Target, a DUF4442 domain-containing protein: MPTDTNPLTATVARLSAPGADPTDLEQLRSVVDSMVPFNSFVGVRITELTPEYAVAQLPVRPELMNHFGTIHAGAMFLTAEVAGAGAFSGAMAPRIAHVERFVLRESREAFLKPPSGGIRARATVDTQTVAAVLARRATERFELKGTALMHDDAGVLVARMDLDYVAWVTAG

Starting nanobody (VHH), numbered sequentially along the chain: QLQLVESGGGLVQAGGSMRLSCAASRNIANLIVGWHRQAPGKQRELVAKILVGIIDYADSVKGRFTISRDNTKNTVYLQMNSLKVEDTAVYYCAARGLFNSLKYWGQGTQVTVSS

Co-folded model of the target and the binder:
Amino acid sequence: MPTDTNPLTATVARLSAPGADPTDLEQLRSVVDSMVPFNSFVGVRITELTPEYAVAQLPVRPELMNHFGTIHAGAMFLTAEVAGAGAFSGAMAPRIAHVERFVLRESREAFLKPPSGGIRARATVDTQTVAAVLARRATERFELKGTALMHDDAGVLVARMDLDYVAWVTAG
Amino acid sequence: QLQLVESGGGLVQAGGSMRLSCAASRNIANLIVGWHRQAPGKQRELVAKILVGIIDYADSVKGRFTISRDNTKNTVYLQMNSLKVEDTAVYYCAARGLFNSLKYWGQGTQVTVSS
């Protein structure tokens, strides 16, 4: 009568794995938030990191404006990209120490409206792909899609970015 | 520049216990730190990793070995219990940044398990 009783099934591993403690996720948020000097220079911060999504915040600073006085498109790109890296890290938390490389292969951003104030980017990644990777525990290269939605301080959706990642993980 | 120094190895009887230490020259709280081992004639293999509180072990040591860290001392430990002759190896500490494949290695410490 053996069934698949592996305690590391994709759903259990993703939700119940030793890395899922809220304290561990807050520590991971802090590491990812502080690891890239360019993000700190620009002032982008990861404010939330969960297994389901991450949020990055871009402040209002004169140095981040374009010549029209709105947030420079490059700063919006960075904010979405940072949120995406956070979302990847949160979703992959049970195996994050096994990720050897993670790159944004391609992205496409739609600028929908000029922003008012700062930018909040909320990103997610494809949870079915991540669940399968977590369950396999194999050495592999995989592709992963993500999406970031960007709202200004007035709550208006001002941009959207699609993210195509490639990652390499080792067994374990 | 990060320097890692392992200590605590030596000779131990099968069934015994031993604790290895990896002392770092700088703060390592945000790094992935791991223990690897290399038995004579074998390839170096991962034993355990820790990133903050996220821990993973090789299947061959689960339930017998425990990795931990003390960030106030910039030190990572490997508690090895129920040691087997097959655990005989040089044990190396390694550290790297998140998503960064460049690793810093210690010089290793010998663990010999006698029957």
């Amino acid at each position: 009568m053996p069934t698949d009783t592996n305690p590391l099934t994709a759903t259990v591993a993703r939700l119940s794995a030793p890395g899922a403690d809220p304290t561990d996720l807050e520590q991971l948020r802090s590491v990812v938030d502080s690891m890239v000097p360019f993000n700190s220079f620009v002032g982008v911060r990861i404010t939330e990191l969960t297994p389901e999504y991450a949020v990055a915040q871009l402040p209002v600073r004169p140095e981040l404006m374009n010549h029209f006085g709105t947030i420079h498109a490059g700063a919006m790109f960075l904010t979405a990209e940072v949120a995406g890296a956070g979302a990847f890290s949160g979703a992959m938390a049970p195996r994050i120490a096994h990720v050897e490389r993670f790159v944004l292969r391609e992205s496409r951003e739609a600028f929908l409206k000029p922003p008012s104030g700062g930018i909040r980017a909320r990103a997610t990644v494809d949870t079915q792909t991540v669940a399968a990777v977590l369950a396999r525990r194999a050495t592999e290269r995989f592709e992963l899609k993500g999406t970031a939605l960007m709202h200004d301080d007035a709550g208006v959706l001002v941009a959207r970015m699609d993210l195509d990642y490639v990652a390499w993980v080792t067994a374990g | 520049q990060l320097q890692l120094v392992e200590s605590g190895g030596g000779l131990v009887q099968a069934g015994g216990s031993m604790r290895l230490s990896c002392a770092a020259s700088r703060n390592i709280a945000n790094l992935i730190v791991g223990w690897h081992r290399q038995a004579p004639g074998k390839q170096r293999e991962l034993v355990a990793k820790i990133l903050v509180g996220i821990i993973d072990y090789a299947d061959s040591v689960k339930g017998r070995f425990t990795i931990s860290r003390d960030n106030t001392k910039n030190t990572v430990y490997l508690q090895m219990n129920s040691l087997k002759v097959e655990d005989t190896a040089v044990y190396y500490c390694a550290a790297r940044g998140l998503f960064n494949s460049l690793k810093y290695w210690g010089q290793g410490t010998q663990v010999t398990v006698s029957s």

All structures and outcomes described here were predicted by a model, and none was measured in an experiment.

## Mutant 1: L51F

The L51F change in CDR2 came out ahead of the starting design in the prediction. The leucine had only grazed target L28 and I96, whereas the phenylalanine lay against both and also reached target V31. The larger ring probably filled this hydrophobic patch more completely, outweighing the loss of packing between binder D56 and target H98. This mutant became the running best.

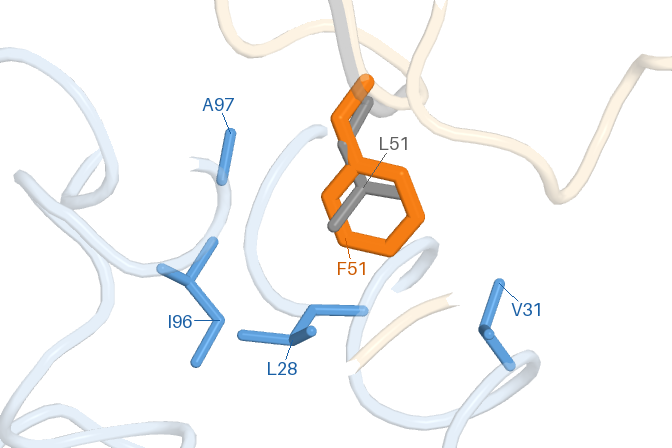
L51F beside target L28, V31, I96 and A97, with the old side chain in gray, the new one in orange and target residues in blue. Throughout, dashed lines are the polar contacts of just the one model drawn; the discussion ignores those that don't recur across predictions.

## Mutant 2: I32V

In CDR1, I32V was expected to make little difference. Both side chains rested against target A97, so that contact apparently did not need the extra carbon of isoleucine. Elsewhere, binder K103 gained a salt bridge with target E100, while binder L98 lost its contact with target I96. The change was not kept.

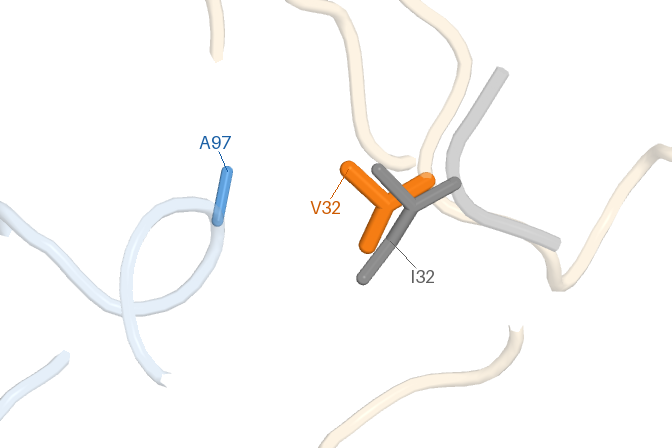
I32V next to target A97.

## Mutant 3: R96K

The CDR3 mutant R96K was expected to be a weaker binder than the running best. Arginine had hydrogen-bonded to the backbone of target A97 and V99 and lain against target E100, forming a salt bridge. Lysine made only glancing contact with these residues, and binder S101 also lost its packing against target E100. Positive charge alone thus seemed insufficient, probably because lysine lacks the broad guanidinium group that can bridge neighbouring backbone carbonyls. R96 was retained.

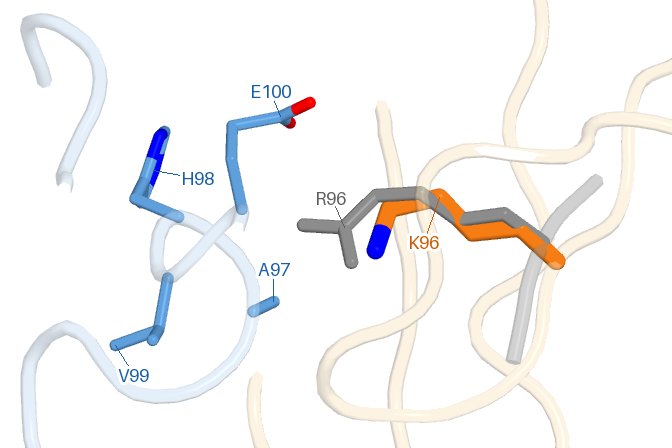
R96K with target A97, H98, V99 and E100.

## Mutant 4: F51T

With F51T, the design fell far behind in the prediction. Phenylalanine had covered target L28, V31 and I96, but the threonine mutant could not be placed reliably on the target, so its contacts could not be read. A small, polar side chain would plausibly leave the hydrophobic patch unfilled, in line with the advantage of phenylalanine over leucine. The running best kept F51.

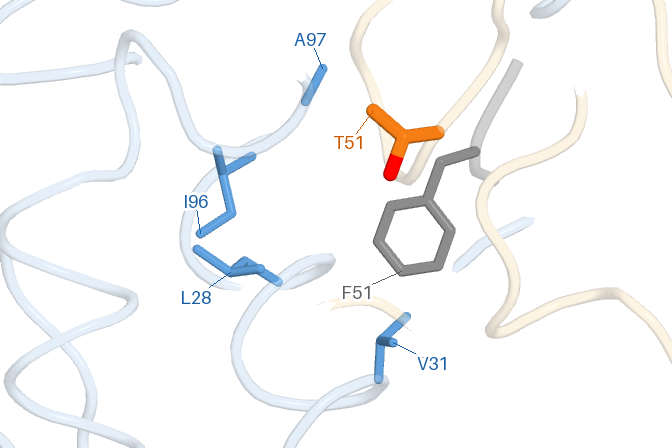
F51T with target L28, V31, I96 and A97.

## Mutant 5: S101P

The S101P change in CDR3 was expected to help. Serine had sat against target E100 and shared a main-chain hydrogen bond with it. Proline, which has no amide hydrogen, gave up that bond but contacted both E100 and R101 of the target. The wider contact, and perhaps a stiffer loop, appeared to outweigh both the lost bond and a close approach of like charges between binder K62 and target R137. S101P joined L51F in the running best.

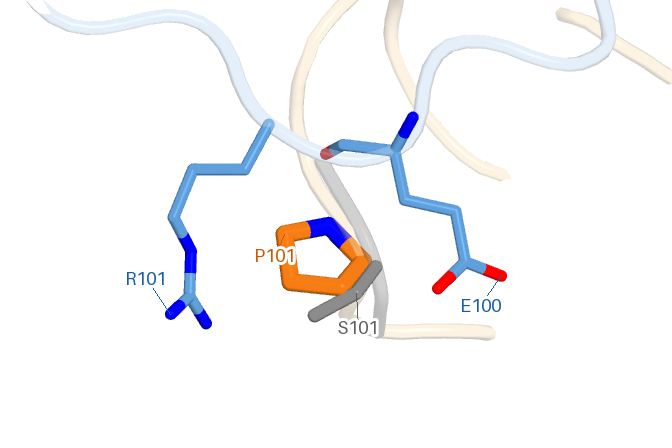
S101P alongside target E100 and R101.

## Mutant 6: I54L and R96Y

Combining I54L in CDR2 with R96Y in CDR3 was expected to give a much weaker binder. Binder I54 had rested on target G19 and D24, whereas the leucine only brushed target A93 and I96. Tyrosine preserved the hydrogen bond to the backbone of target A97 but lost arginine's bond to V99 and its contact with E100. The binder also shifted on the target. This mutant alone could not divide the loss between the changes, and neither was kept.

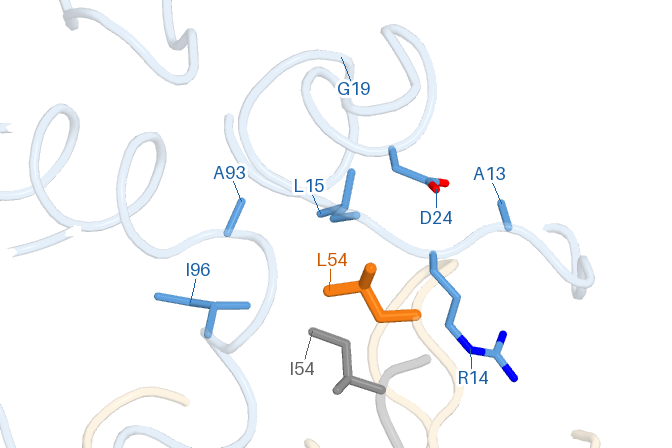
I54L among target residues including G19, D24, A93 and I96.

## Mutant 7: R96T

R96T came out behind the running best in the prediction. Threonine held no stable contact with the target, so the hydrogen bonds to the backbone of target A97 and V99 disappeared, along with the packing against target E100. Although threonine can donate a hydrogen bond, it was probably too short to span the gap. The change was discarded.

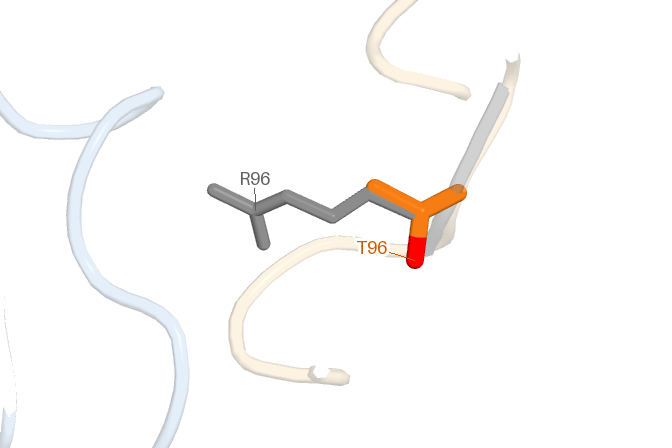
R96T, with the old binder laid onto the new pose and no target residue near enough to be drawn.

## Mutant 8: N30R and I54L

Together, N30R in CDR1 and I54L came out about level with the running best in the prediction. Arginine kept asparagine's contact with target V31 and added hydrogen bonds to the side chain and backbone of target S34. Leucine stayed against target D24 but no longer met G19. The effects may have cancelled, or both may have been small, since surface hydrogen bonds compete with water. Neither change was carried forward.

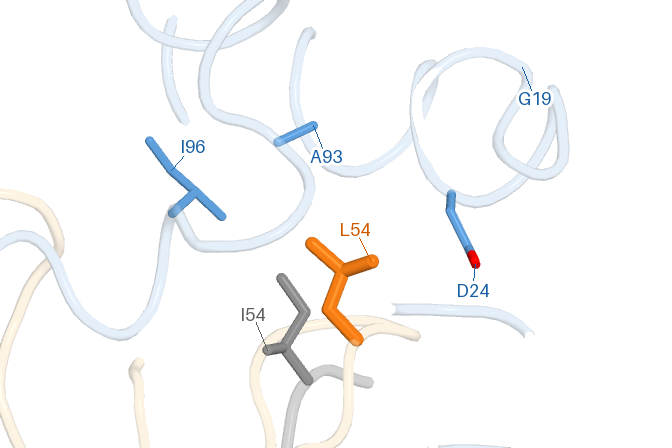
I54L with target G19, D24, A93 and I96.

## Mutant 9: R96K and F99Y

The paired CDR3 changes R96K and F99Y were expected to hurt. Lysine again lost arginine's backbone hydrogen bonds and only skimmed target V99 and E100. Tyrosine kept the phenylalanine's contacts with target F88, I96, V99 and F102 and added a hydrogen bond to target S89. Because R96K had already fallen behind alone, it was the likelier cause, and any benefit from the new hydroxyl did not compensate. The running best was unchanged.

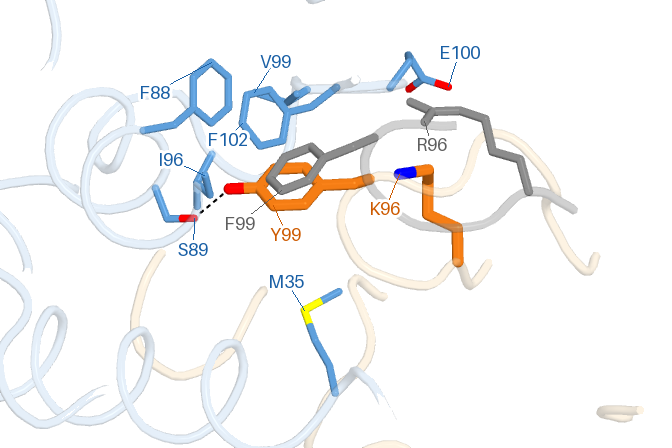
F99Y and R96K with target M35, F88, S89, I96, V99, E100 and F102.

## Mutant 10: R96Y

On its own, R96Y finished far behind in the prediction and was not kept. Arginine's bonds to the backbone of target A97 and V99 and its contact with E100 gave way to a marginal contact with A97. Binder N100 also lost its main-chain hydrogen bond with target E100. The rigid ring apparently could not reproduce arginine's bonding geometry, and this change was sufficient to account for the large drop in mutant 6.

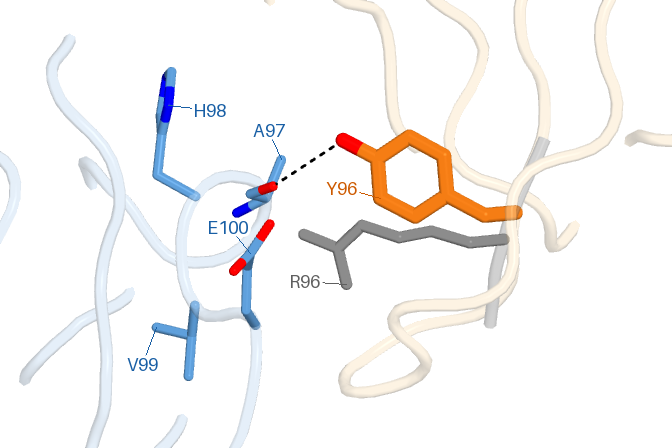
R96Y near target A97, H98, V99 and E100.

## Mutant 11: G53H and R96S

The mutant carrying G53H in CDR2 and R96S was expected to be a far weaker binder. Glycine's backbone hydrogen bond to target Q27 was replaced by histidine packing against target L15 and Q27, and binder I55 also reached L15. Serine formed no lasting contact in place of those made by arginine. The earlier changes at binder position 96 made that loss the probable cause, although G53H was not tested separately. Both changes were dropped.

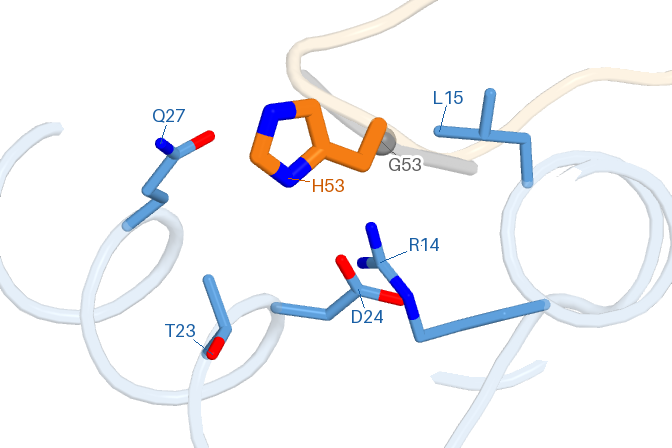
G53H with target R14, L15, T23, D24 and Q27.

## Mutant 12: K49T and P101W

K49T in CDR2 and P101W in CDR3 together came out behind in the prediction. Lysine had hydrogen-bonded to the backbone of target A97 and lain along A97 and H98, while threonine scarcely reached A97. Tryptophan kept proline's contacts with target E100 and R101 and restored the main-chain bond to E100, but binder R96 lost its packing against that glutamate. Shortening the lysine was a plausible cause, though the changes were not separated. Neither was retained.

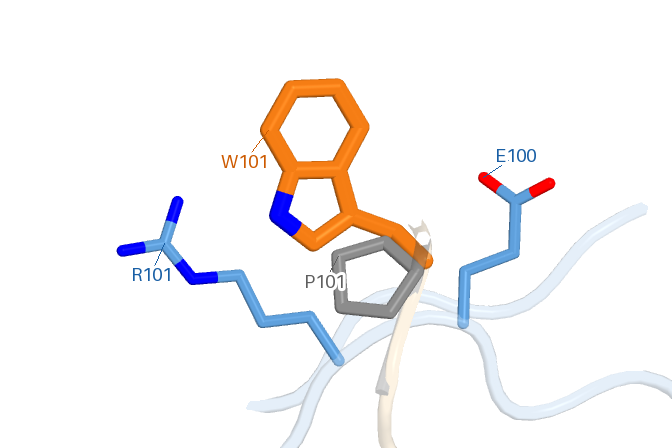
P101W beside target E100 and R101, with the old binder laid onto the new pose.

## Mutant 13: I32V and D56S

With I32V in CDR1 and D56S in CDR2, the design was expected to be a stronger binder. Valine contacted target A97 as isoleucine had. Serine kept aspartate's hydrogen bond to target H98 and also nestled against that residue, while packing was lost between binder K49 and target H98 and between binder L98 and target I96.

Since I32V had been neutral in an earlier background, D56S was the likelier contributor, perhaps because a small, uncharged side chain fitted better beside the histidine. It was not tested alone, however. Both changes entered the running best.

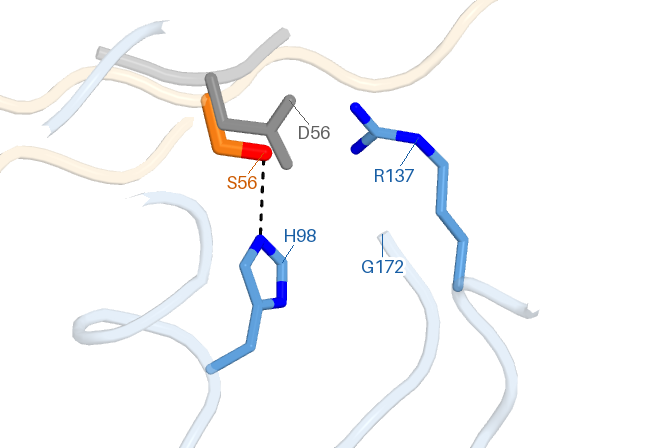
D56S with target H98, R137 and G172.

## Mutant 14: R96L

R96L was expected to hurt greatly. Leucine made no persistent contact with the target, whereas arginine had bonded to the backbone of target A97 and V99 and rested on E100. A shorter hydrocarbon side chain has no donors to offer backbone carbonyls, which probably explained its poor fit at this polar site. The arginine stayed.

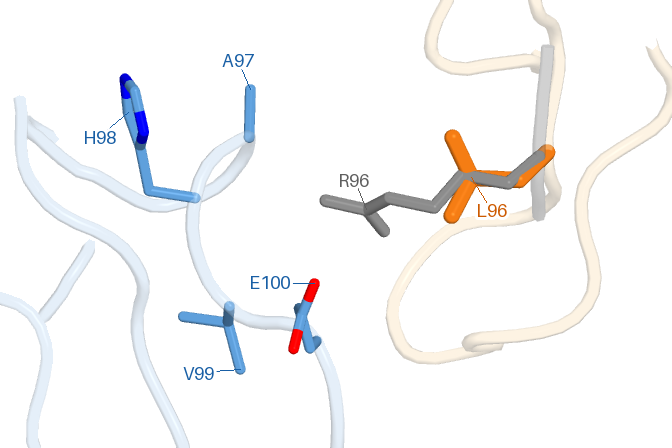
R96L with target A97, H98, V99 and E100.

## Mutant 15: V52Q and L98M

The prediction put the combination of V52Q in CDR2 and L98M in CDR3 far behind the running best. Glutamine kept valine's contact with target Q27 and added V31. Methionine reached target L28, V32 and I96 as well as M35, which leucine had already touched. Both side chains thus gained partners, and the contacts did not explain the loss. The pair was not kept.

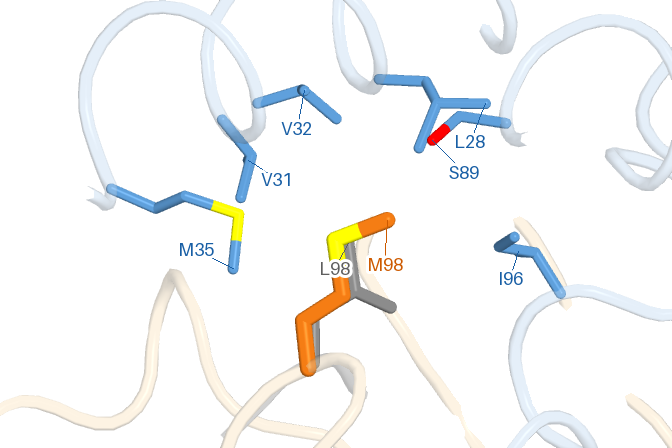
L98M among target L28, V31, V32, M35, S89 and I96.

## Mutant 16: L98M

Alone, L98M was expected neither to help nor to hurt, and it was not adopted. Methionine extended leucine's contact with target M35 to V32 and I96. Binder K49 also gained packing against target H98, as did binder F51 against target A97, without evident benefit. This result pointed to V52Q, alone or in combination with methionine, as the source of the drop in mutant 15, possibly through the cost of partly burying a polar amide.

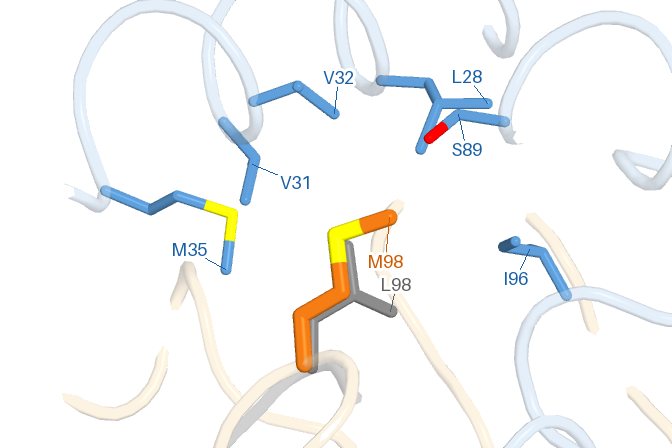
L98M as a single change, with target L28, V31, V32, M35, S89 and I96.

## Mutant 17: G53F

G53F came out roughly even with the running best in the prediction. Glycine's backbone hydrogen bond to target Q27 was exchanged for contacts with target P18, G19, D24, L28, A93 and I96. Binder F51 and I54 gained packing against target A97, and binder K49 traded its packing there for a hydrogen bond to target H98. However, binder I54 left target D24, and binder S56 lost its bond to target H98. The gains and losses may have balanced, and the change was not kept.

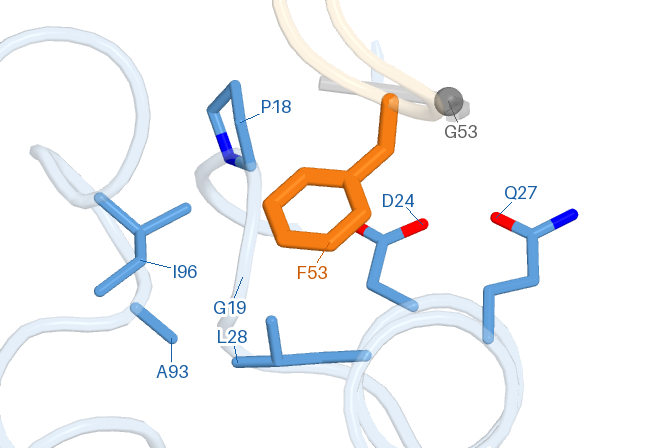
G53F with target P18, G19, D24, Q27, L28, A93 and I96.

## Final design and target preferences

The best design overall was mutant 13, which carried I32V, L51F, D56S and S101P. It came out far ahead of the starting nanobody in the prediction, and its interface was modelled with confidence.

Final sequence: QLQLVESGGGLVQAGGSMRLSCAASRNIANLVVGWHRQAPGKQRELVAKIFVGIISYADSVKGRFTISRDNTKNTVYLQMNSLKVEDTAVYYCAARGLFNPLKYWGQGTQVTVSS

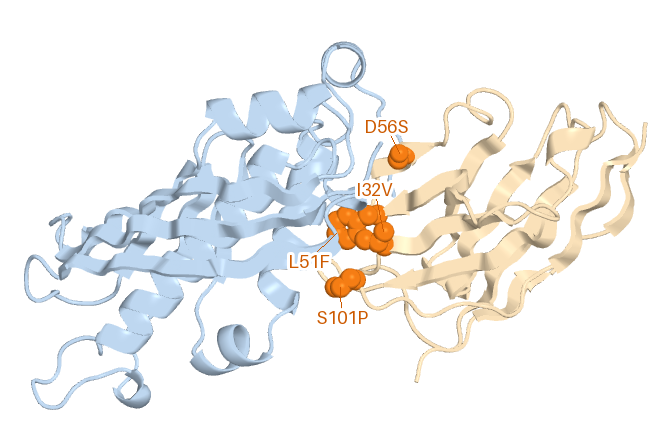
The whole final complex, with the target in pale blue, the binder in pale orange and side chains that differ from the start as orange spheres.

The predictions favored a binder that combined hydrophobic packing with hydrogen bonds to the target backbone. Arginine was consistently preferred at binder position 96, where it bonded to target A97 and V99. Phenylalanine was the best residue tried at binder position 51, over target L28, V31 and I96. Binder F99 supplied another aromatic ring against target F88, I96, V99 and F102, although no nonaromatic replacement was tested.

Around this core, the favored design had a long lysine at binder position 49 reaching the backbone of target A97, a small serine at 56 beside target H98, and a compact valine at 52 against target Q27. Target E100 was engaged by the binder's N100 backbone, P101 ring and K103 charge. Binder positions 32 and 98 tolerated similar hydrophobic residues, and position 53 accepted phenylalanine without gain.

The predictions argued against replacing binder R96, even with lysine, and against a small polar residue at position 51. Less directly, they disfavored glutamine at 52 and the pairing of K49T with P101W. Additional contacts did not reliably improve predicted binding, and none made up for losing the arginine.